User: My target is a ChrR-like cupin domain-containing protein from Cyanophyceae, possibly just one domain of it.

Target sequence: MIYKDIFKQGYDYQALAWSPFREGVEIHKLYGADSGAEAALLKYEVGAKVPRHTHAGFEHIFILEGTQSDQNGTYEAGTLVINSPSTNHDVYSKDGCVVLIIWEKPVVMEN

Starting minibinder: VLKFSKKELKLVKKQKRYYKRAQKSKQRSPYSPKERKQIRKDWRKITKVIKRQAKQLSKKSKKSSPQLAEELLQELLRYLQQ

In silico complex, binder last:
């Protein structure tokens, strides 16, 4: 499966087939493995939030469009965020965003 | 366990149809912008139901309301994928 030009400015992420994932967040799945490893595009609506969660494995977030924030800062398009195992954050997107996300293991929500 | 009224179940079944069609279409959405807006609006109604049930369940659980909401959401997503 080939996604030509997906990192180029002007790529039409809105034209992709999106499915519901969370409140204010949609998913376009790329692949999944029996290990729980997954790659996907996520699309955050304006003002969308994801509650605090812990990373069970490495997670890579490539900001493709818009902005995404956590307690450590605000990340614009062109940023790569790497979240190490045992770290946690909550996520907020003031203006909405599209990201490519790759994780080794599904996150665990904080109690 | 996630529970829906008859009215809410209609919305959930509609979301399942949307989910399956989107997965088959892959790189091109089968839905117009107007349809996508309605799908998102209906999804918000469903996520509100999940939040309410998670809050009620948290009264009888050591798990927090957000943790329970995530578990219920994952149960729903598994249903949509069937």
């Amino acid at each position: 499966m080939i996604y030509k030009d997906i990192f180029k400015q002007g790529y039409d992420y809105q034209a992709l087939a999106w499915s519901p994932f969370r409140e204010g967040v949609e998913i376009h799945k790329l692949y999944g493995a029996d290990s729980g490893a997954e790659a996907a595009l996520l699309k955050y609506e304006v003002g969308a939030k994801v509650p605090r969660h812990t990373h069970a494995g490495f997670e890579h977030i490539f900001i493709l469009e818009g902005t995404q924030s956590d307690q450590n800062g605000t990340y614009e398009a062109g940023t790569l965020v790497i979240n190490s195992p045992s770290t946690n954050h909550d996520v907020y997107s003031k203006d909405g965003c599209v990201v490519l996300i790759i994780w080794e293991k599904p996150v665990v929500m904080e109690n | 366990v996630l529970k829906f009224s008859k009215k809410e179940l209609k919305l959930v079944k509609k979301q399942k149809r949307y989910y399956k069609r989107a997965q088959k279409s892959k790189q091109r959405s089968p839905y117009s912008p107007k349809e996508r807006k309605q799908i998102r609006k209906d999804w918000r109604k469903i996520t509100k139901v999940i939040k309410r049930q998670a809050k009620q369940l948290s009264k009888k659980s050591k798990k927090s309301s957000p943790q329970l909401a995530e578990e219920l959401l994952q149960e729903l997503l598994r249903y949509l994928q069937q």

Where is the site?

Advisor: It centers on target S19, P20, F21, R22 and E26, in strands, and extends to A15, A17 and both chain ends. All structures and binding effects here are predictions, not experimental findings. Each step changes the template, meaning the best binder so far.

User: Binder Q67 hydrogen-bonds to target N111, which K62 grazes. Is binding lost with K62M+Q67A?

Advisor: No, it's predicted to be preserved, and the template stays. A67 still rests against target N111, while M62 has no steady partner, so that hydrogen bond seems dispensable.

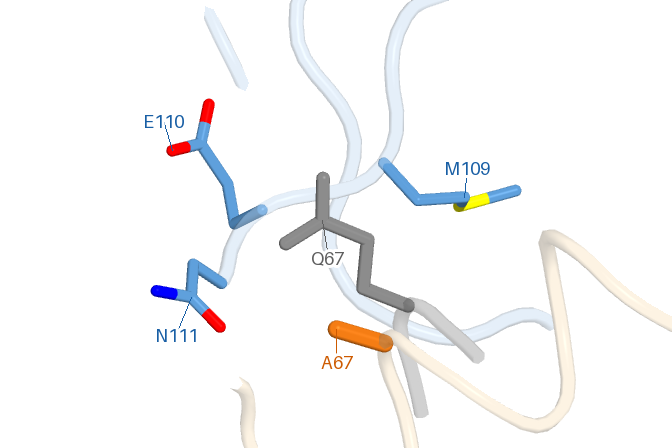
Q67A near target M109 and N111, with the old side chain gray, the new one orange and target residues blue. The close-ups each come from a single predicted structure, whose polar contacts are dashed; a bond that most other predictions lack is treated as absent in the text.

User: Binder Q27 hydrogen-bonds to target I2's backbone, R28 brushes target A15 and A17, and R40 salt-bridges target E45. Is Q27E+R28V+R40Q going to bind worse?

Advisor: Yes, far worse, by prediction. Both links disappear, although Q40 hydrogen-bonds to target E26. Losing positive charge near target glutamates may contribute, but no change is isolated.

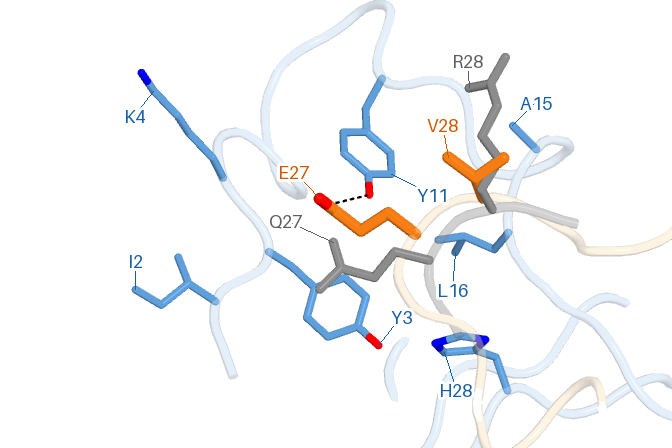
Q27E+R28V near target I2, Y3 and A15.

User: Binder K51 salt-bridges target E23. Changing it alongside the same arginines, does R28Y+R40S+K51H help or hurt?

Advisor: It hurts predicted binding badly. No reliable bound arrangement emerges, so blaming the removed salt bridges is only a guess.

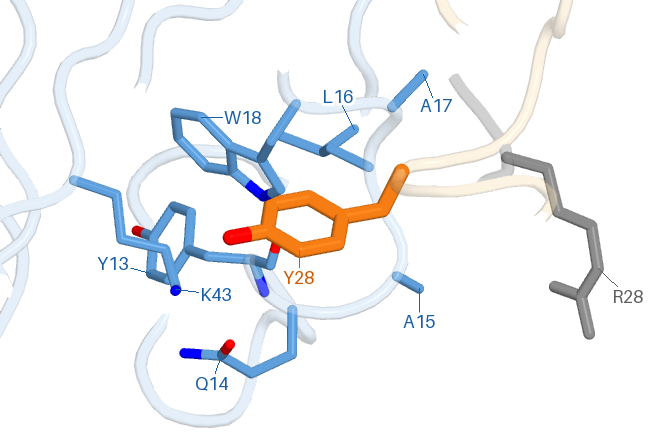
R28Y overlaid on the template's pose, near target A15 and A17.

User: Binder W43 lies against target P20, while E70 salt-bridges target R22 and L73 packs against it. True or false: W43N+E70N+L73Y no longer binds as well as the template.

Advisor: True, it's predicted to bind much less well. Y73 meets target F21 and R22, but N43 hardly reaches target P20, and N70 offers only a hydrogen bond. Losing the large ring and the charge pair plausibly matters.

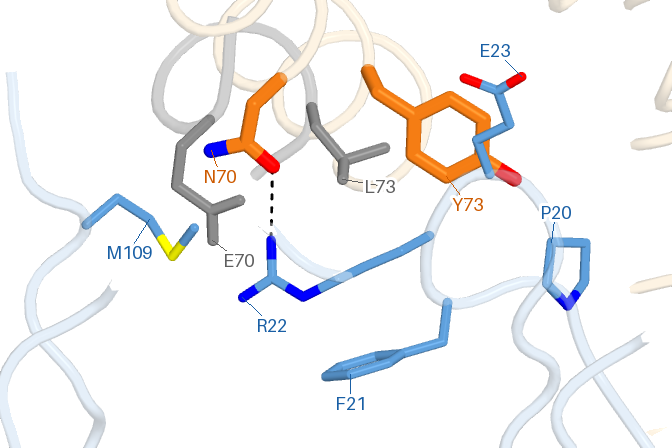
L73Y+E70N near target F21, R22 and M109.

User: Binder R40 and R44 both salt-bridge target E45, with R40 also near target K43, while R28 makes only glancing contact. Can you tell me whether R28K+R40H+R44K damages the interface?

Advisor: No, it likely benefits binding, and this becomes the template. H40 hydrogen-bonds to target E26, K28 stays peripheral and K44 has no steady contact. Binder R36 gains a salt bridge to target E26, and Y19 a hydrogen bond to target P20's backbone. These may outweigh the lost bridges.

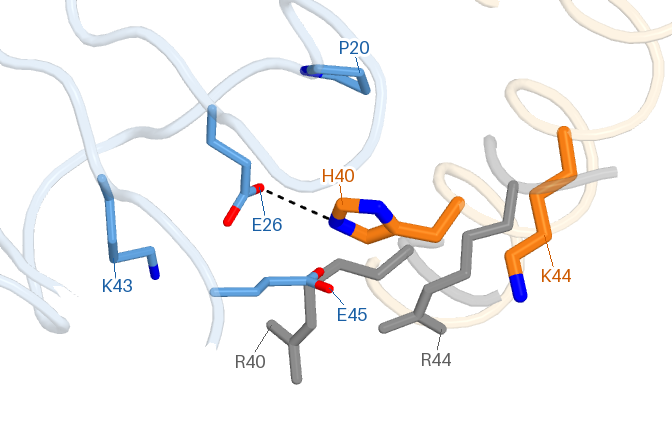
R40H+R44K near target E26, K43 and E45.

User: Binder I39 sits against target P20, which Q15 skims, and K51 pairs with target E23. Is binding lost with Q15H+I39E+K51R?

Advisor: Yes, predicted binding declines sharply. R51 keeps the bridge and H15 reaches target P20, but E39 and Y19 lose that proline. A carboxylate probably suits its nonpolar ring poorly.

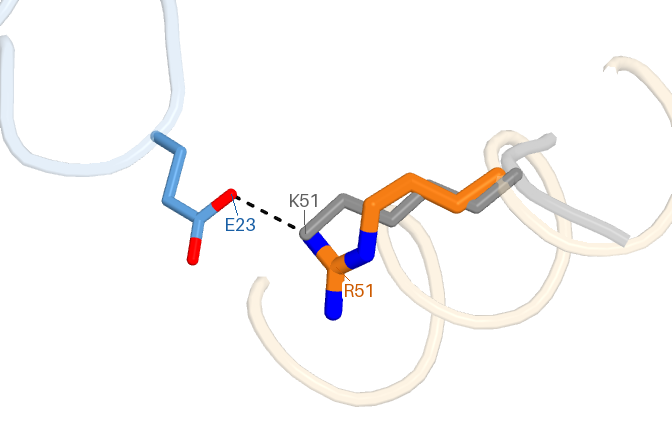
K51R beside target E23.

User: Binder A22 grazes target A17 and S19, and P30 rests on target A17. Will A22M+P30T bind worse?

Advisor: Yes, much worse in the model. M22 packs against target W18 and S19, but T30 has no stable contact. Proline's packing and rigidity may support the binder's loop.

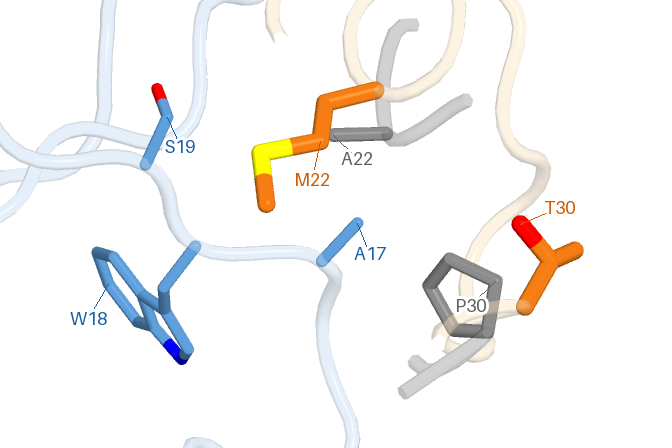
A22M+P30T near target A17, W18 and S19.

User: Binder S29 shares a backbone hydrogen bond with target A15, and S64 skims target N111. Does S29L+S64I help or hurt?

Advisor: It's expected to hurt greatly. The binder cannot be placed with confidence, so contacts offer no explanation.

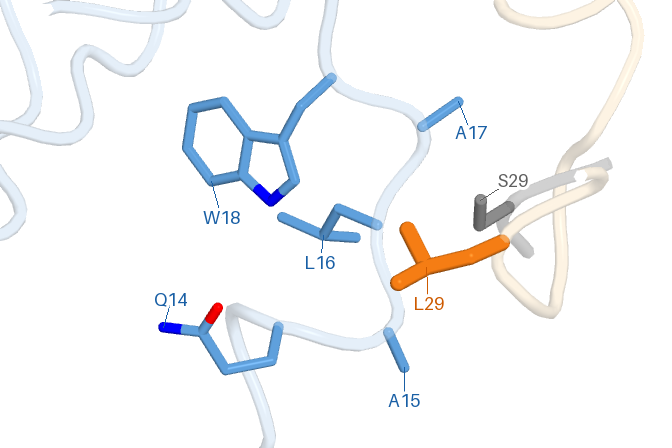
S29L overlaid on the template's pose, near target A15 and L16.

User: Binder S29 has that backbone bond, and L77 touches target F21. True or false: S29N+L77Y binds less well than the template.

Advisor: False; it's predicted to bind better and becomes the template. Y77 contacts target F21, I27 and E38, hydrogen-bonding to the last. N29 keeps the backbone bond and adds packing, while binder Q74 gains a hydrogen bond to target V107's backbone. Tyrosine's ring and hydroxyl seem suited to this partly nonpolar, partly acidic patch, though either change could be responsible.

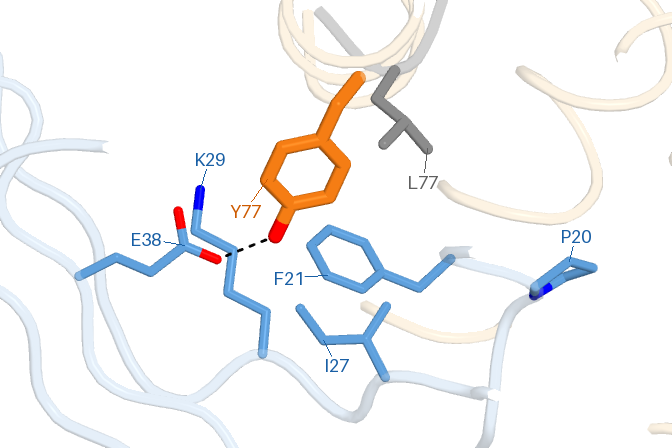
L77Y near target F21, I27 and E38.

User: Binder A22 now touches target A17, and N29 and Q74 make those bonds. Would A22G+N29S+Q74L damage the interface?

Advisor: Yes, binding likely suffers severely. G22 and S29 make only faint contact, and L74 touches target V107 without a hydrogen bond. Serine supports the loop bond in earlier templates, so the combination may be at fault.

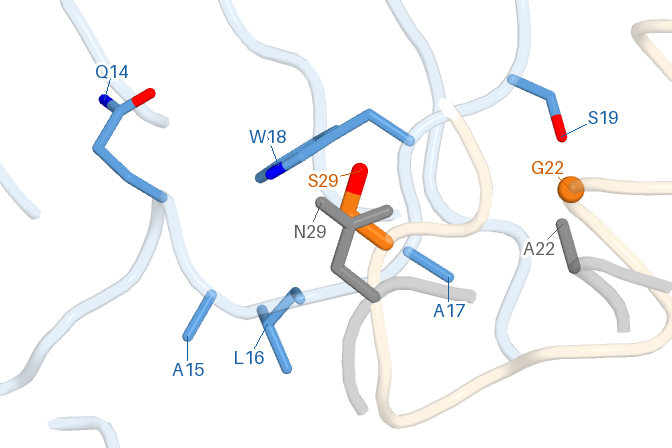
N29S+A22G near target A15, A17 and S19.

User: Binder Q27 bonds to target I2 and touches target Y3 and L16, K28 is peripheral, and Q67 meets target M109. Is binding lost with Q27M+K28R+Q67D?

Advisor: Yes, computed binding falls steeply. The packing persists, but M27 lacks the hydrogen bond. That difference alone may not explain the drop.

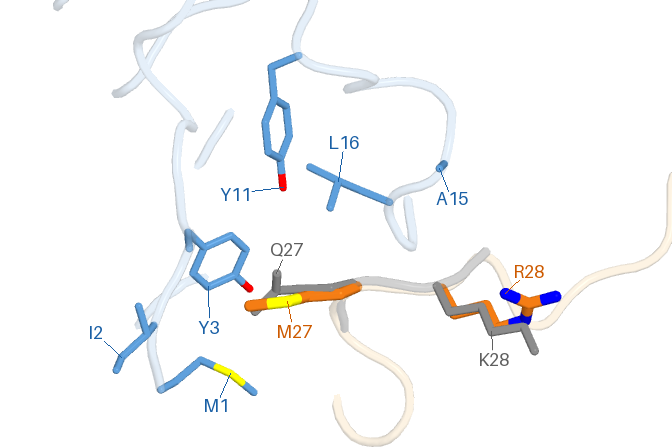
Q27M+K28R near target I2, Y3 and L16.

User: Binder Y31 brushes target W18, while Q74 and Q81 hydrogen-bond to target V107 and K29, respectively. Is Y31F+Q74S+Q81L going to bind worse?

Advisor: Yes, far worse, the model suggests. F31 stays marginal and L81 still holds target K29, but S74 loses target V107 and Y77 loses target E38. The third helix's polar contacts probably matter.

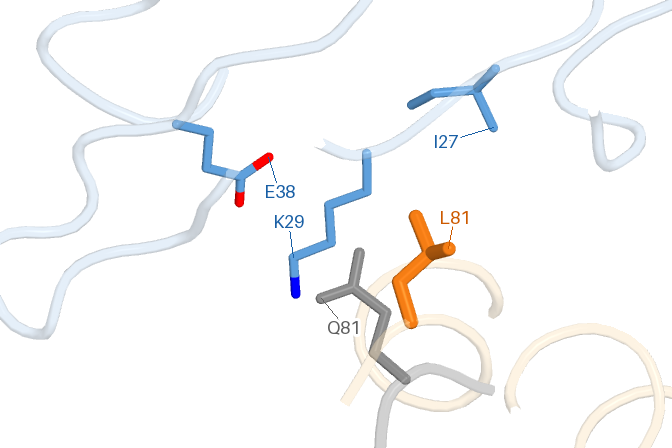
Q81L near target I27, K29 and E38.

User: Binder H40 touches target P20 and E26, while K41 has no steady partner. Does H40R+K41R help or hurt?

Advisor: Neither, by prediction, so the template stays. R41 remains unengaged, and R40 salt-bridges target E26 but approaches the positive target K43. Attraction and repulsion may cancel.

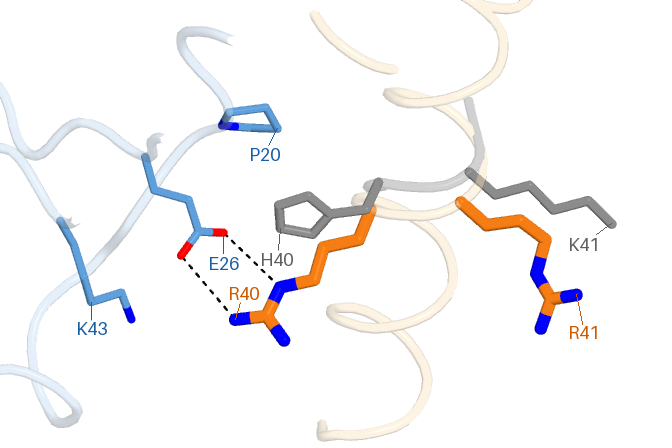
H40R+K41R near target P20, E26 and K43.

User: Binder W43 covers target P20 and F21, and S64 grazes target N111. True or false: W43I+S64Y no longer binds as well.

Advisor: True, predicted binding is far weaker, with no dependable placement. Both steps replacing W43 fare badly, suggesting its broad ring matters, though neither isolates it.

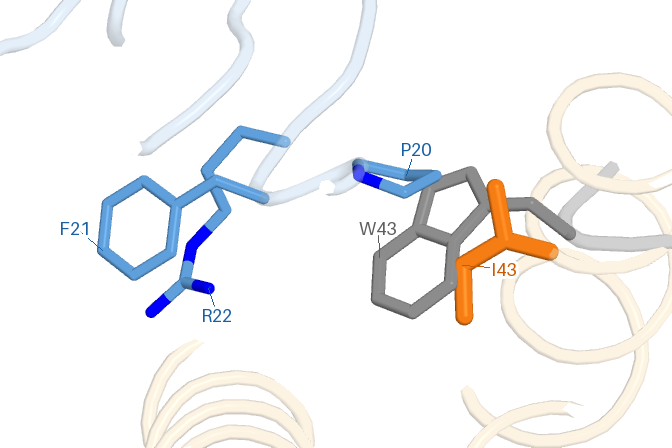
W43I overlaid on the template's pose, near target P20, F21 and R22.

User: Binder S25 skims target A17, Q27 bonds to target I2, and E70 pairs with target R22. Can you say whether S25W+Q27I+E70T damages the interface?

Advisor: Yes, binding likely suffers greatly. W25 adds little, I27 lacks the hydrogen bond and T70 the salt bridge. Binder L73 and Q81 also let go, so the third helix may be less well anchored.

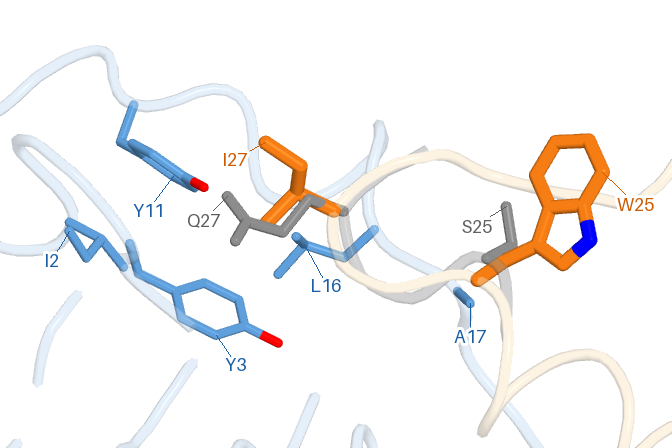
Q27I+S25W near target I2, Y3 and A17.

User: Binder Q27 contacts target I2, Y3 and L16, and P66 brushes target M109. Is binding lost with Q27G+P66Q?

Advisor: No, it's predicted to hold, and the template stays. G27 makes a backbone hydrogen bond with target A17, and Q66 touches target P51. These may compensate, so glutamine's bond appears replaceable.

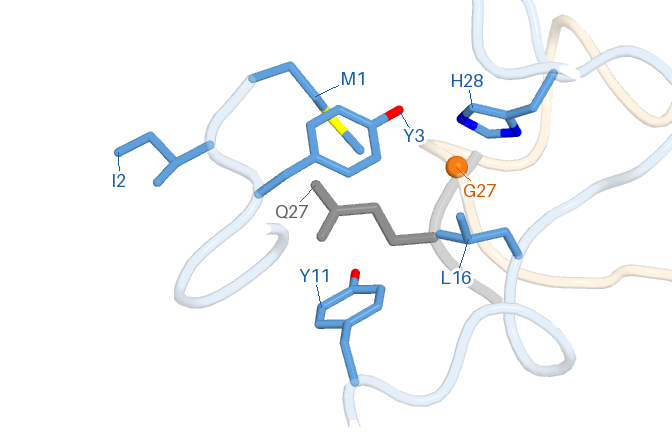
Q27G near target I2, Y3 and L16.

User: Which design is best overall?

Advisor: The one carrying R28K+S29N+R40H+R44K+L77Y, predicted to bind far better than the start.

Final sequence: VLKFSKKELKLVKKQKRYYKRAQKSKQKNPYSPKERKQIHKDWKKITKVIKRQAKQLSKKSKKSSPQLAEELLQELYRYLQQ

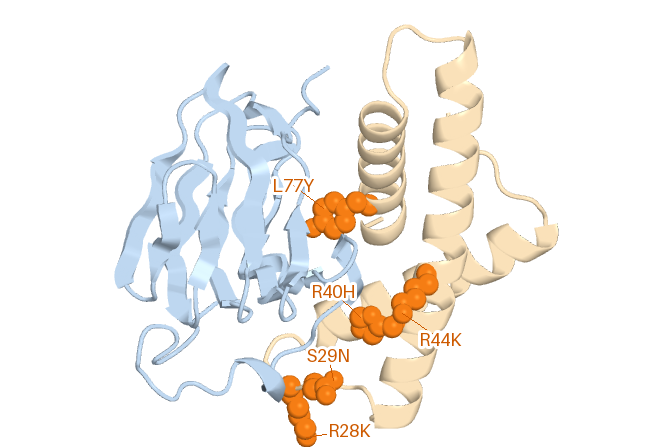
The final complex, with the target pale blue, the binder pale orange and side chains differing from the start as orange spheres.

User: What does this target want from a binder?

Advisor: The predictions favor nonpolar cover for target P20 and F21, supplied by binder I39, W43 and Y77, whose hydroxyl can also reach target E38. Around this core they favor complementary partners: acidic E70 for target R22, basic K51 for target E23, and R36 plus histidine or arginine at 40 for target E26. At the edges, binder K26 and N29 pair with the target's backbone, P30 packs alongside, and Q74 and Q81 add hydrogen bonds.

Because the changes come in groups, the cautions are tentative. The predictions favor keeping charge away from binder position 39, and argue against shrinking W43, neutralizing E70, or replacing P30 or Q74.